# Editing a minibinder against a Paraburkholderia secretion chaperone

The target is a type III secretion system chaperone from Paraburkholderia, possibly a single domain of the full protein.

Target sequence: MDTKAIATQIGIVIGLPQLQLDDRGLALVQIDGCPSLHIEADPDGQCLHLYSIIALNLDSVPHEACLMLLKGNAFGGKTGGASLAFDEPAGEIILCARLEDMVIGADALKNYLEHFAAAAKYWITEYETHARTSARAAAPQNAAAFRRDWQLLAGRV

The site lies mostly on helices running from target Glu128 to Ala154, where arginines sit among alanines and aromatic residues. It also takes in Arg156 and a separate stretch from Leu56 to Asp59. The binder has 66 residues, with four strands between two helices.

Starting binder: SSEELLEKIRELMEKHSNEMQIRGRTYRLIEFFADGDVVYFKFRNVETGQVQWFALPAEDMEEILS

Co-folded model of the target and the binder:
């Protein structure tokens, strides 16, 4: 597999004909209204890794969030055939894919990339909604401490 | 009213440069809104960059700001 040629073809189908892997085998696609797309050639040159960040700077991933992500992975329908994963060293939840058996044809590649971007956008929103809903569910148990923090800010005792 | 409460919250946060201590750590307010009887707050931990949501009953915020 020629990963440089595939990265060039990705650039062409998404309208960025100047896109290419740098000397370290990396590229970044930033299009307004879309999640950023990271492209990385495997060290042995056998595949490309694609990923988008769903959530970053995580101290931890709560149990119910992990279950939500695992359920989202089932059968590929909610991920556009990609995978939800936790990149532990980076502290990031990502949507990722590995292109090793490249589908020939520009239309097929474009369609895949559109589904990938749509899935990433969907999961960014879903994770944030889950985090907000979890905060509401925990509010009765955590309210006293958080209320005290607000009282201190407002100058109340 | 909900609109009056949210304005009071905004004024207080702006007075403090949109930062507050939560459990001894500095957070920056990103956004907030009311939905029903609860106010939701999106904060970023300034040390780690982590985004976290918090919630407090609107009645509690009214009492604090009264």
């Amino acid at each position: 597999m020629d990963t440089k040629a595939i990265a060039t073809q990705i650039g062409i189908v998404i309208g960025l004909p100047q896109l290419q892997l740098d000397d370290r085998g990396l590229a970044l696609v930033q299009i307004d209204g879309c999640p950023s797309l990271h492209i990385e050639a495997d060290p042995d040159g056998q595949c490309l890794h694609l990923y988008s960040i769903i959530a970053l700077n995580l101290d931890s991933v709560p149990h119910e969030a992990c279950l939500m992500l695992l359920k989202g992975n089932a059968f590929g329908g909610k991920t556009g055939g990609a995978s939800l994963a936790f990149d532990e060293p980076a502290g990031e939840i990502i949507l990722c894919a590995r292109l090793e058996d490249m589908v020939i044809g520009a239309d097929a590649l474009k369609n895949y990339l559109e589904h990938f971007a749509a899935a990433a956008k969907y999961w960014i929103t879903e994770y944030e909604t889950h985090a907000r809903t979890s905060a509401r569910a925990a509010a009765p148990q955590n309210a006293a401490a958080f209320r005290r923090d607000w009282q201190l800010l407002a100058g109340r005792v | 009213s909900s609109e009056e409460l949210l304005e009071k919250i905004r004024e207080l946060m702006e007075k403090h440069s949109n930062e507050m201590q939560i459990r001894g750590r500095t957070y920056r307010l990103i956004e907030f809104f009311a939905d029903g009887d609860v106010v939701y707050f999106k904060f970023r931990n300034v040390e780690t960059g982590q985004v976290q949501w918090f919630a407090l009953p609107a009645e509690d915020m009214e009492e604090i700001l009264s």

All structures and binding effects here are computed predictions, not experimental findings. Each step edits the binder and is compared with the working design, the best one so far.

## The binder's sheet and its flanking loops

Problem: Is the Arg23His variant predicted to bind less well than the starting design?

Solution: No, about as well, so Arg23 stays. This binder loop position hydrogen-bonds to target Asp149 through its backbone, which histidine does equally well. That probably explains the tolerance, although contacts also rearrange around target Arg136.

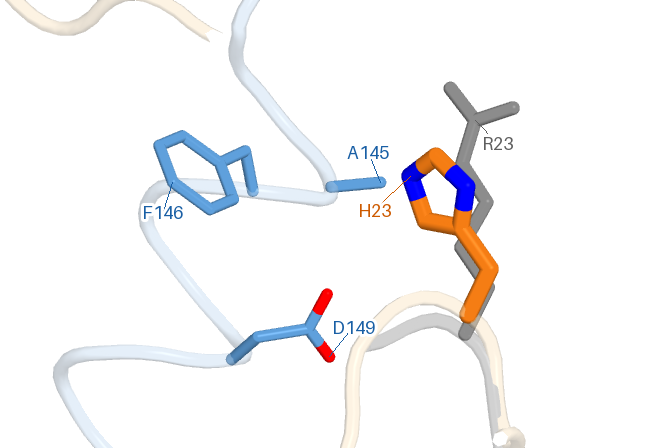
Arg23His near target Ala145, Phe146 and Asp149, with the old binder laid onto the new pose; the old side chain is gray, the new one orange and the target blue. In every panel, a dashed line is a polar contact in that particular model; the text follows the consensus of the predictions, so the two can differ.

Problem: Could Ala55Pro give the binder a tighter hold?

Solution: No, the predicted hold is looser, and the edit is dropped. Binder Ala55, in the fourth strand, only grazes the target, whereas proline packs against target Ala135, Arg136 and Ala139. The added contact does not explain the loss. Proline lacks an amide hydrogen and restricts the backbone, so it may suit this strand poorly.

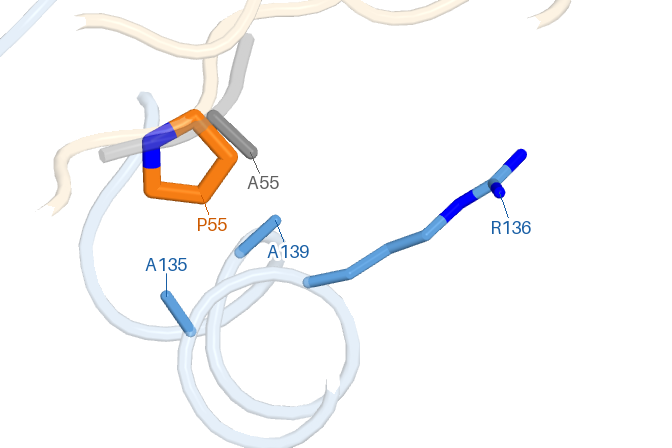
Ala55Pro beside target Ala135, Arg136 and Ala139.

Problem: Is Val38Phe/Leu56Met/Leu65Tyr likely to strengthen binding?

Solution: Yes, predicted binding improves, and all three edits enter the working design. In the third strand, binder Phe38 rests on target Arg136 as valine did, but offers a flat ring that can suit arginine. Binder Met56 keeps leucine's contacts with target Phe146 and Arg147, though not Ala143. Position 65, in the second helix, hardly reaches target Arg156 with either residue. Binder Ala55 also settles against target Ala135 and Arg136. No single edit can take the credit.

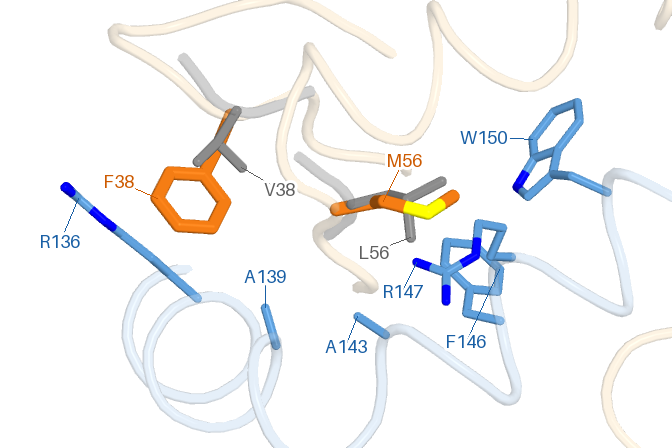
Leu56Met and Val38Phe with target Arg136, Ala139, Ala143, Phe146, Arg147 and Trp150.

Problem: How would you characterise the predicted outcome of Gly49Ser?

Solution: Binding is essentially unchanged, and glycine stays. Binder Gly49 makes a backbone hydrogen bond to target Asn57, while serine leans against that residue instead. The exchange appears to be an even one.

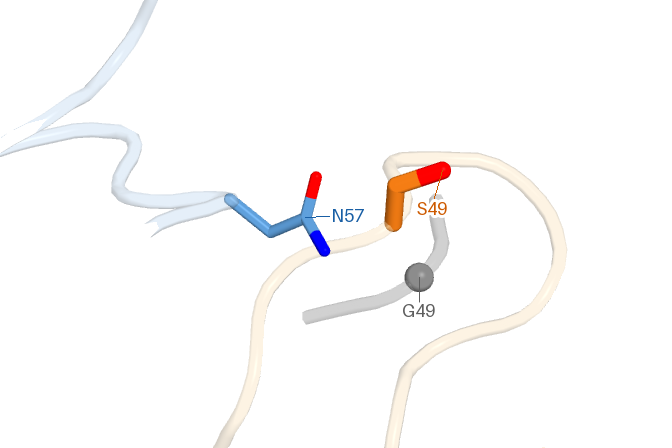
Gly49Ser beside target Asn57.

## Around the target's helices

Problem: Is His16Gln predicted to strengthen or weaken binding?

Solution: To weaken it greatly, so histidine is retained. From the first helix, binder His16 both packs on target Leu153 and hydrogen-bonds to its backbone. Glutamine can form hydrogen bonds too, but here it scarcely reaches Leu153. Binder Ile22 and Arg23 also lose their contacts with target Phe146 and Asp149, suggesting that the compact ring helps seat this whole side of the binder.

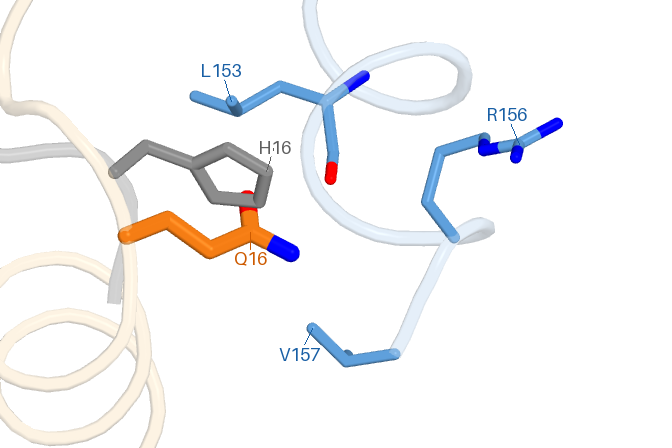
His16Gln with target Leu153, Arg156 and Val157.

Problem: Could Met56Ile boost binding?

Solution: No, predicted binding stays level, and methionine remains. Both side chains pack from the fourth strand onto target Phe146 and Arg147. The position seems to accept hydrophobic residues of similar size but different shape.

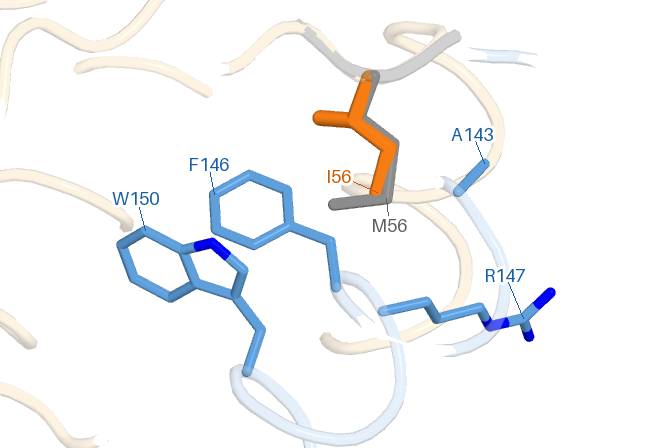
Met56Ile with target Ala143, Phe146, Arg147 and Trp150.

Problem: Does the Ala55Gln variant bind less well in the model than the working design?

Solution: Yes, far less well, and it is discarded. Binder Ala55 lies against target Ala135 and Arg136. Glutamine reaches instead to Ala139 and Pro140, hydrogen-bonding to the proline's backbone. Meanwhile binder Phe38 leaves target Arg136, and binder Lys42 and Trp53 leave target Glu128. The longer side chain probably shifts the sheet at a cost that its new bond cannot repay.

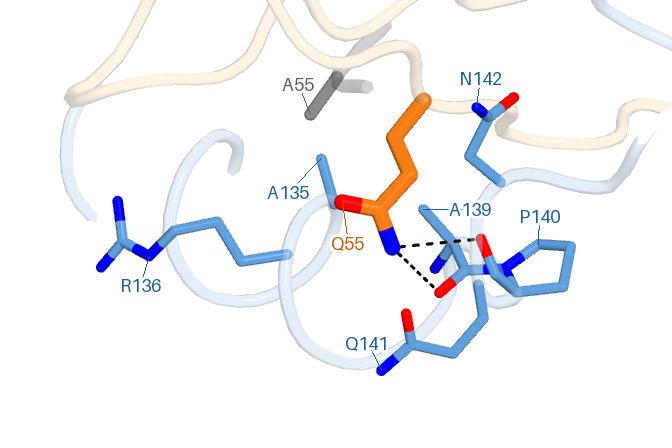
Ala55Gln with target Ala135, Arg136, Ala139, Pro140, Gln141 and Asn142.

Problem: Could His16Leu/Met20Phe/Gln50Glu tighten the hold?

Solution: No, the predicted hold is far looser, and none is kept. The variant cannot be placed reliably on the target, so only the old contacts are known. Leucine cannot make the side-chain hydrogen bond of binder His16 to target Leu153. Phenylalanine puts a rigid ring where flexible Met20 fits against target Asp149, Trp150 and Leu153. Glutamate brings a charge where Gln50 meets target Asn57. Any of these could contribute.

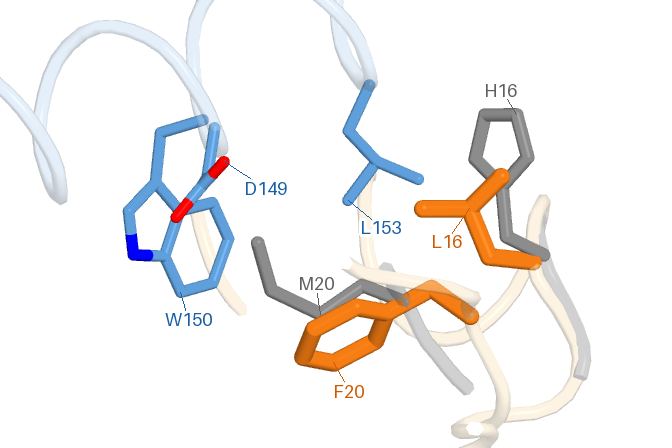
Met20Phe and His16Leu near target Asp149, Trp150 and Leu153, with the variant laid onto the earlier design's pose.

Problem: Is Phe33Leu likely to strengthen binding?

Solution: Yes, the prediction improves, and Leu33 joins the working design. Like phenylalanine, leucine packs from the second strand onto target Arg132. The visible gains lie elsewhere: binder Trp53 now hydrogen-bonds to target Glu128, and binder Val51 packs on target Asn57. The smaller side chain may let the sheet settle more closely.

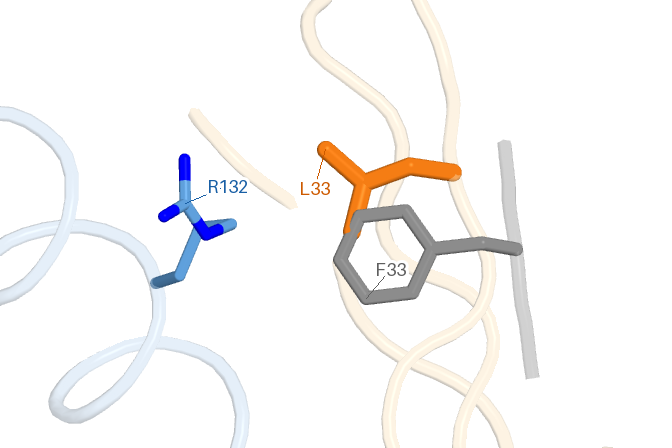
Phe33Leu beside target Arg132.

Problem: What outcome is predicted for Met61Arg?

Solution: Impaired binding, so methionine stays. Binder Met61 packs from the second helix onto target Trp150, while arginine keeps no stable contact with the target. An uncharged, greasy side chain appears better suited to this spot beside the indole ring.

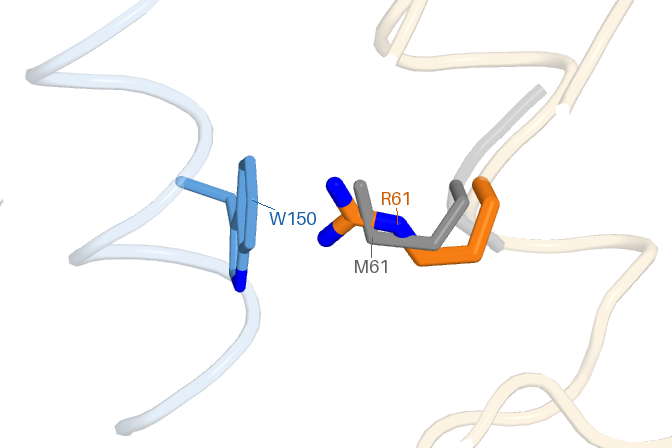
Met61Arg beside target Trp150.

Problem: Is Ala55Phe/Met61Glu/Ser66Lys predicted to strengthen or weaken binding?

Solution: To weaken it sharply, and the set is dropped. Binder Phe55 extends beyond target Ala135 to Arg136 and Ala143. Binder Glu61 still packs on target Trp150 and adds a hydrogen bond to it. At the chain's end, Lys66 loses the backbone bond that serine made to target Arg156, and binder Trp53 loses its bond to target Glu128. Crowding at 55 and a partly buried charge at 61 are plausible costs, but cannot be separated.

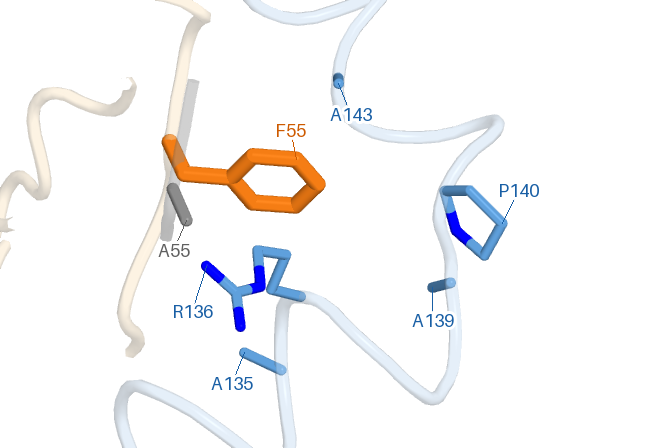
Ala55Phe with target Ala135, Arg136, Ala139, Pro140 and Ala143.

Problem: Could Leu12Phe/Leu33Glu/Ala55Pro boost binding?

Solution: No, predicted binding falls steeply, and the working design stands. No trustworthy bound arrangement emerges. The edits enlarge binder Leu12, which fits against target Trp150, Leu153 and Ala154, and replace the hydrophobic contacts with target Arg132 and Ala135 by glutamate and proline. Pro55 was already unfavorable alone, but the other edits may add to the loss.

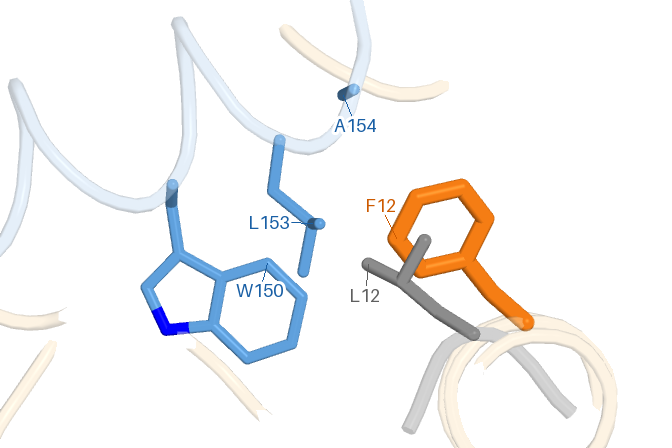
Leu12Phe with target Trp150, Leu153 and Ala154.

## The sheet, from target Asn57 to Trp150

Problem: Is the Phe41Ile/Arg44Tyr/Gly49Tyr variant expected to bind less well than the working design?

Solution: Yes, less well, and it is set aside. In the third strand, binder Ile41 still meets target Phe146 and Trp150. Position 44 only brushes target Asn57 before and after, while binder Tyr49 gains a backbone hydrogen bond to it. These contacts do not account for the decline. Losing an aromatic partner for the two target rings is one possibility.

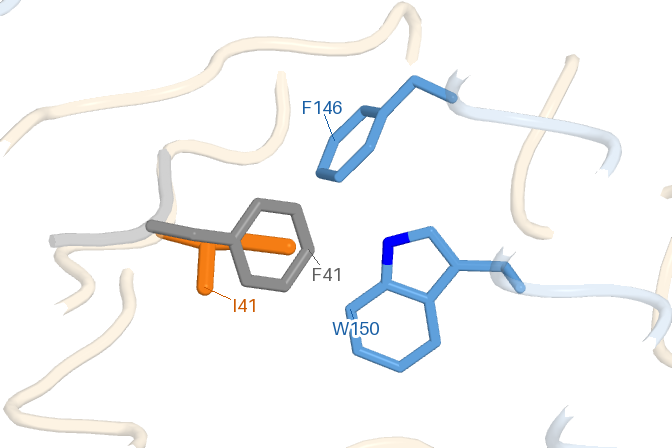
Phe41Ile with target Phe146 and Trp150.

Problem: Could Gln50Tyr give a tighter hold?

Solution: Yes, the predicted hold is tighter, and Tyr50 is carried forward. In the working design, binder Gln50 packs from the fourth strand on target Asp59. Tyrosine covers Leu58 as well, and binder Arg44 gains a hydrogen bond to target Asn57. The broad ring probably suits a loop that offers a hydrophobic side chain between polar ones.

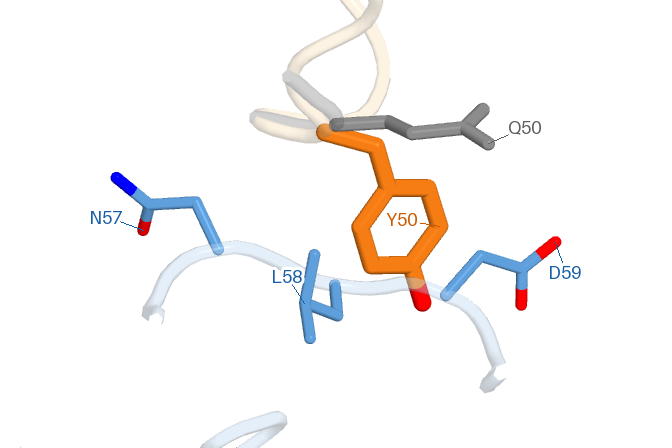
Gln50Tyr with target Asn57, Leu58 and Asp59.

Problem: Is Ile22Val/Phe38Val/Tyr50Glu likely to strengthen binding?

Solution: No, the model predicts much weaker binding, and the edits are dropped. Binder Val22 and Val38 still touch target Phe146 and Arg136, respectively, with smaller side chains. Binder Glu50 gives up target Leu58 and places a negative charge near Asp59. Binder Arg44 loses its bond to target Asn57, and binder Phe43 and Met56 leave target Trp150. Repulsion and thinner packing may both contribute.

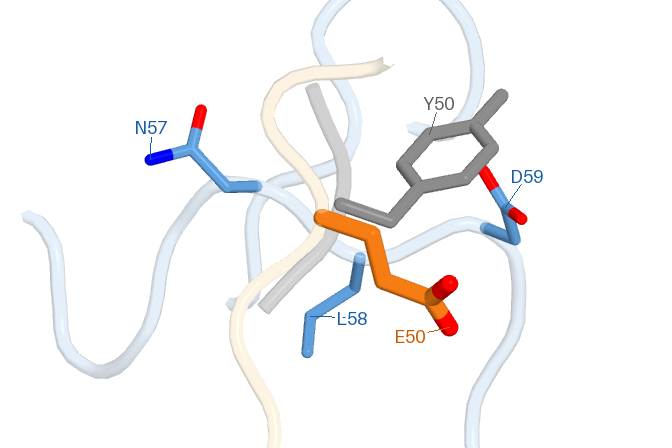
Tyr50Glu with target Asn57, Leu58 and Asp59.

Problem: How would you describe the predicted effect of Tyr40Phe?

Solution: Binding is about the same, and tyrosine stays. Either ring packs from the third strand against target Arg132 and Arg136. Binder Ala55 slips off Arg136 without evident cost. The hydroxyl seems dispensable in this design.

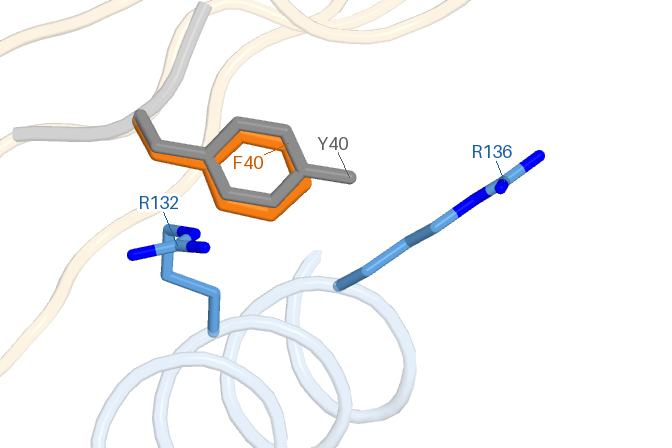
Tyr40Phe with target Arg132 and Arg136.

Problem: Is Phe38Met/Tyr40Asn/Tyr50Asn predicted to strengthen or weaken binding?

Solution: To weaken it greatly, so all three rings remain. Binder Met38 still meets target Arg136, but Asn40 reaches only Arg132. Binder Asn50 leaves target Leu58, touching Asn57 and hydrogen-bonding to Asp59. Packing by binder Phe43, Val51 and Ala55 also disappears. New polar contacts apparently cannot replace the lost surface, though no one edit is isolated.

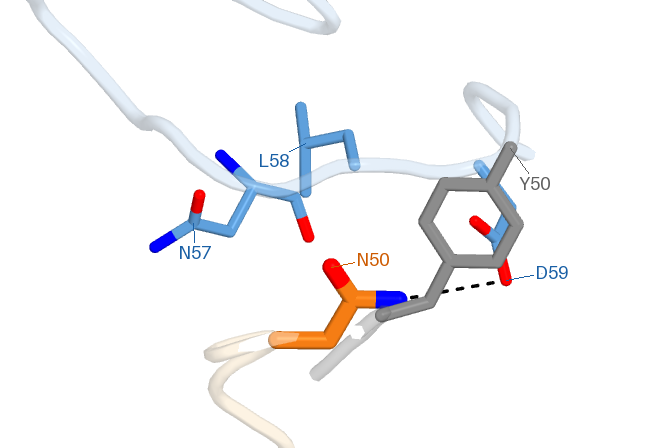
Tyr50Asn with target Asn57, Leu58 and Asp59.

Problem: Could Arg44Gln boost binding?

Solution: No, predicted binding stays level, and arginine is kept. Binder Arg44 hydrogen-bonds from the third strand to target Asn57, which the shorter glutamine hardly reaches. That bond therefore seems to contribute little, and is unlikely to be the main benefit of Tyr50.

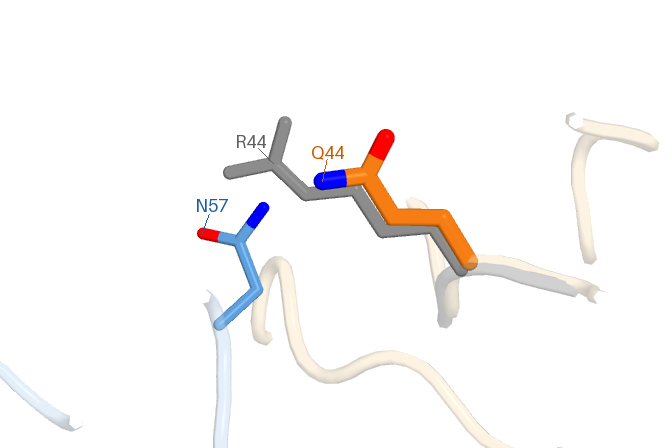
Arg44Gln beside target Asn57.

## The binder's second helix

Problem: With Tyr50 now present, is the Met61Arg variant predicted to bind less well than the working design?

Solution: Yes, less well again, and Met61 stays. This time arginine does pack on target Trp150, as methionine does. Simple loss of contact therefore cannot explain both results. A cost of placing charge beside this hydrophobic patch would fit both.

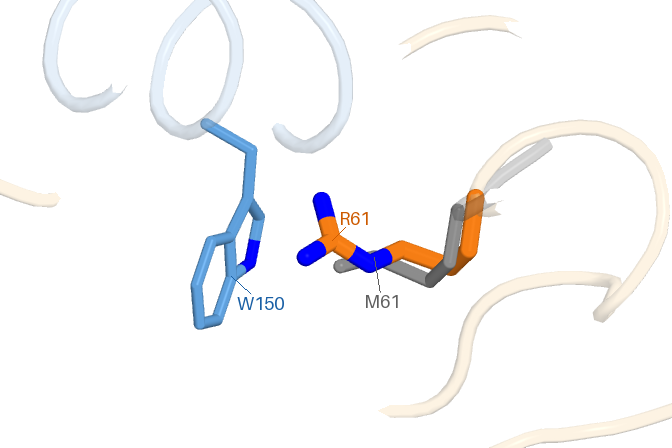
Met61Arg against target Trp150.

## What this target wants

The best design carries Phe33Leu/Val38Phe/Gln50Tyr/Leu56Met/Leu65Tyr. Its modelled interface is confident, and it is predicted to bind far better than the start.

Final binder: SSEELLEKIRELMEKHSNEMQIRGRTYRLIEFLADGDFVYFKFRNVETGYVQWFAMPAEDMEEIYS

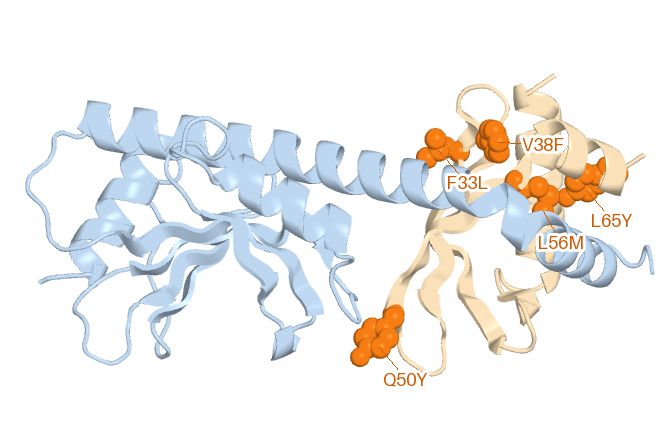
The whole final complex, with the target pale blue, the binder pale orange and the side chains that differ from the start as orange spheres.

The predictions favor hydrophobic cover around target Phe146, Trp150 and Leu153, supplied by binder Leu12, Met13, Met20, Ile22, Phe41, Phe43, Phe54, Met56, Met61 and Ile64. Position 56 accepts methionine or isoleucine, while 61 prefers methionine to arginine. At 16 they favor histidine, which both packs on target Leu153 and bonds to its backbone.

Along target Arg132 and Arg136, they favor leucine over phenylalanine at binder position 33, either tyrosine or phenylalanine at 40, and small Ala55 against the helix. Phe38 belongs to the best design, but its benefit is never isolated. Binder Lys42 and Trp53 engage target Glu128, and binder Asp60 pairs with target Arg147, though these positions go untested. At target Leu58 and Asp59, the predictions favor tyrosine at binder position 50.

The edits tried alone at 23, 44 and 49 make little predicted difference. The predictions argue against proline or longer side chains at 55, glutamine at 16 and arginine at 61. With less certainty, because the edits come in groups, they also disfavor an acid facing target Asp59 and trading the sheet's aromatic contacts for small polar ones.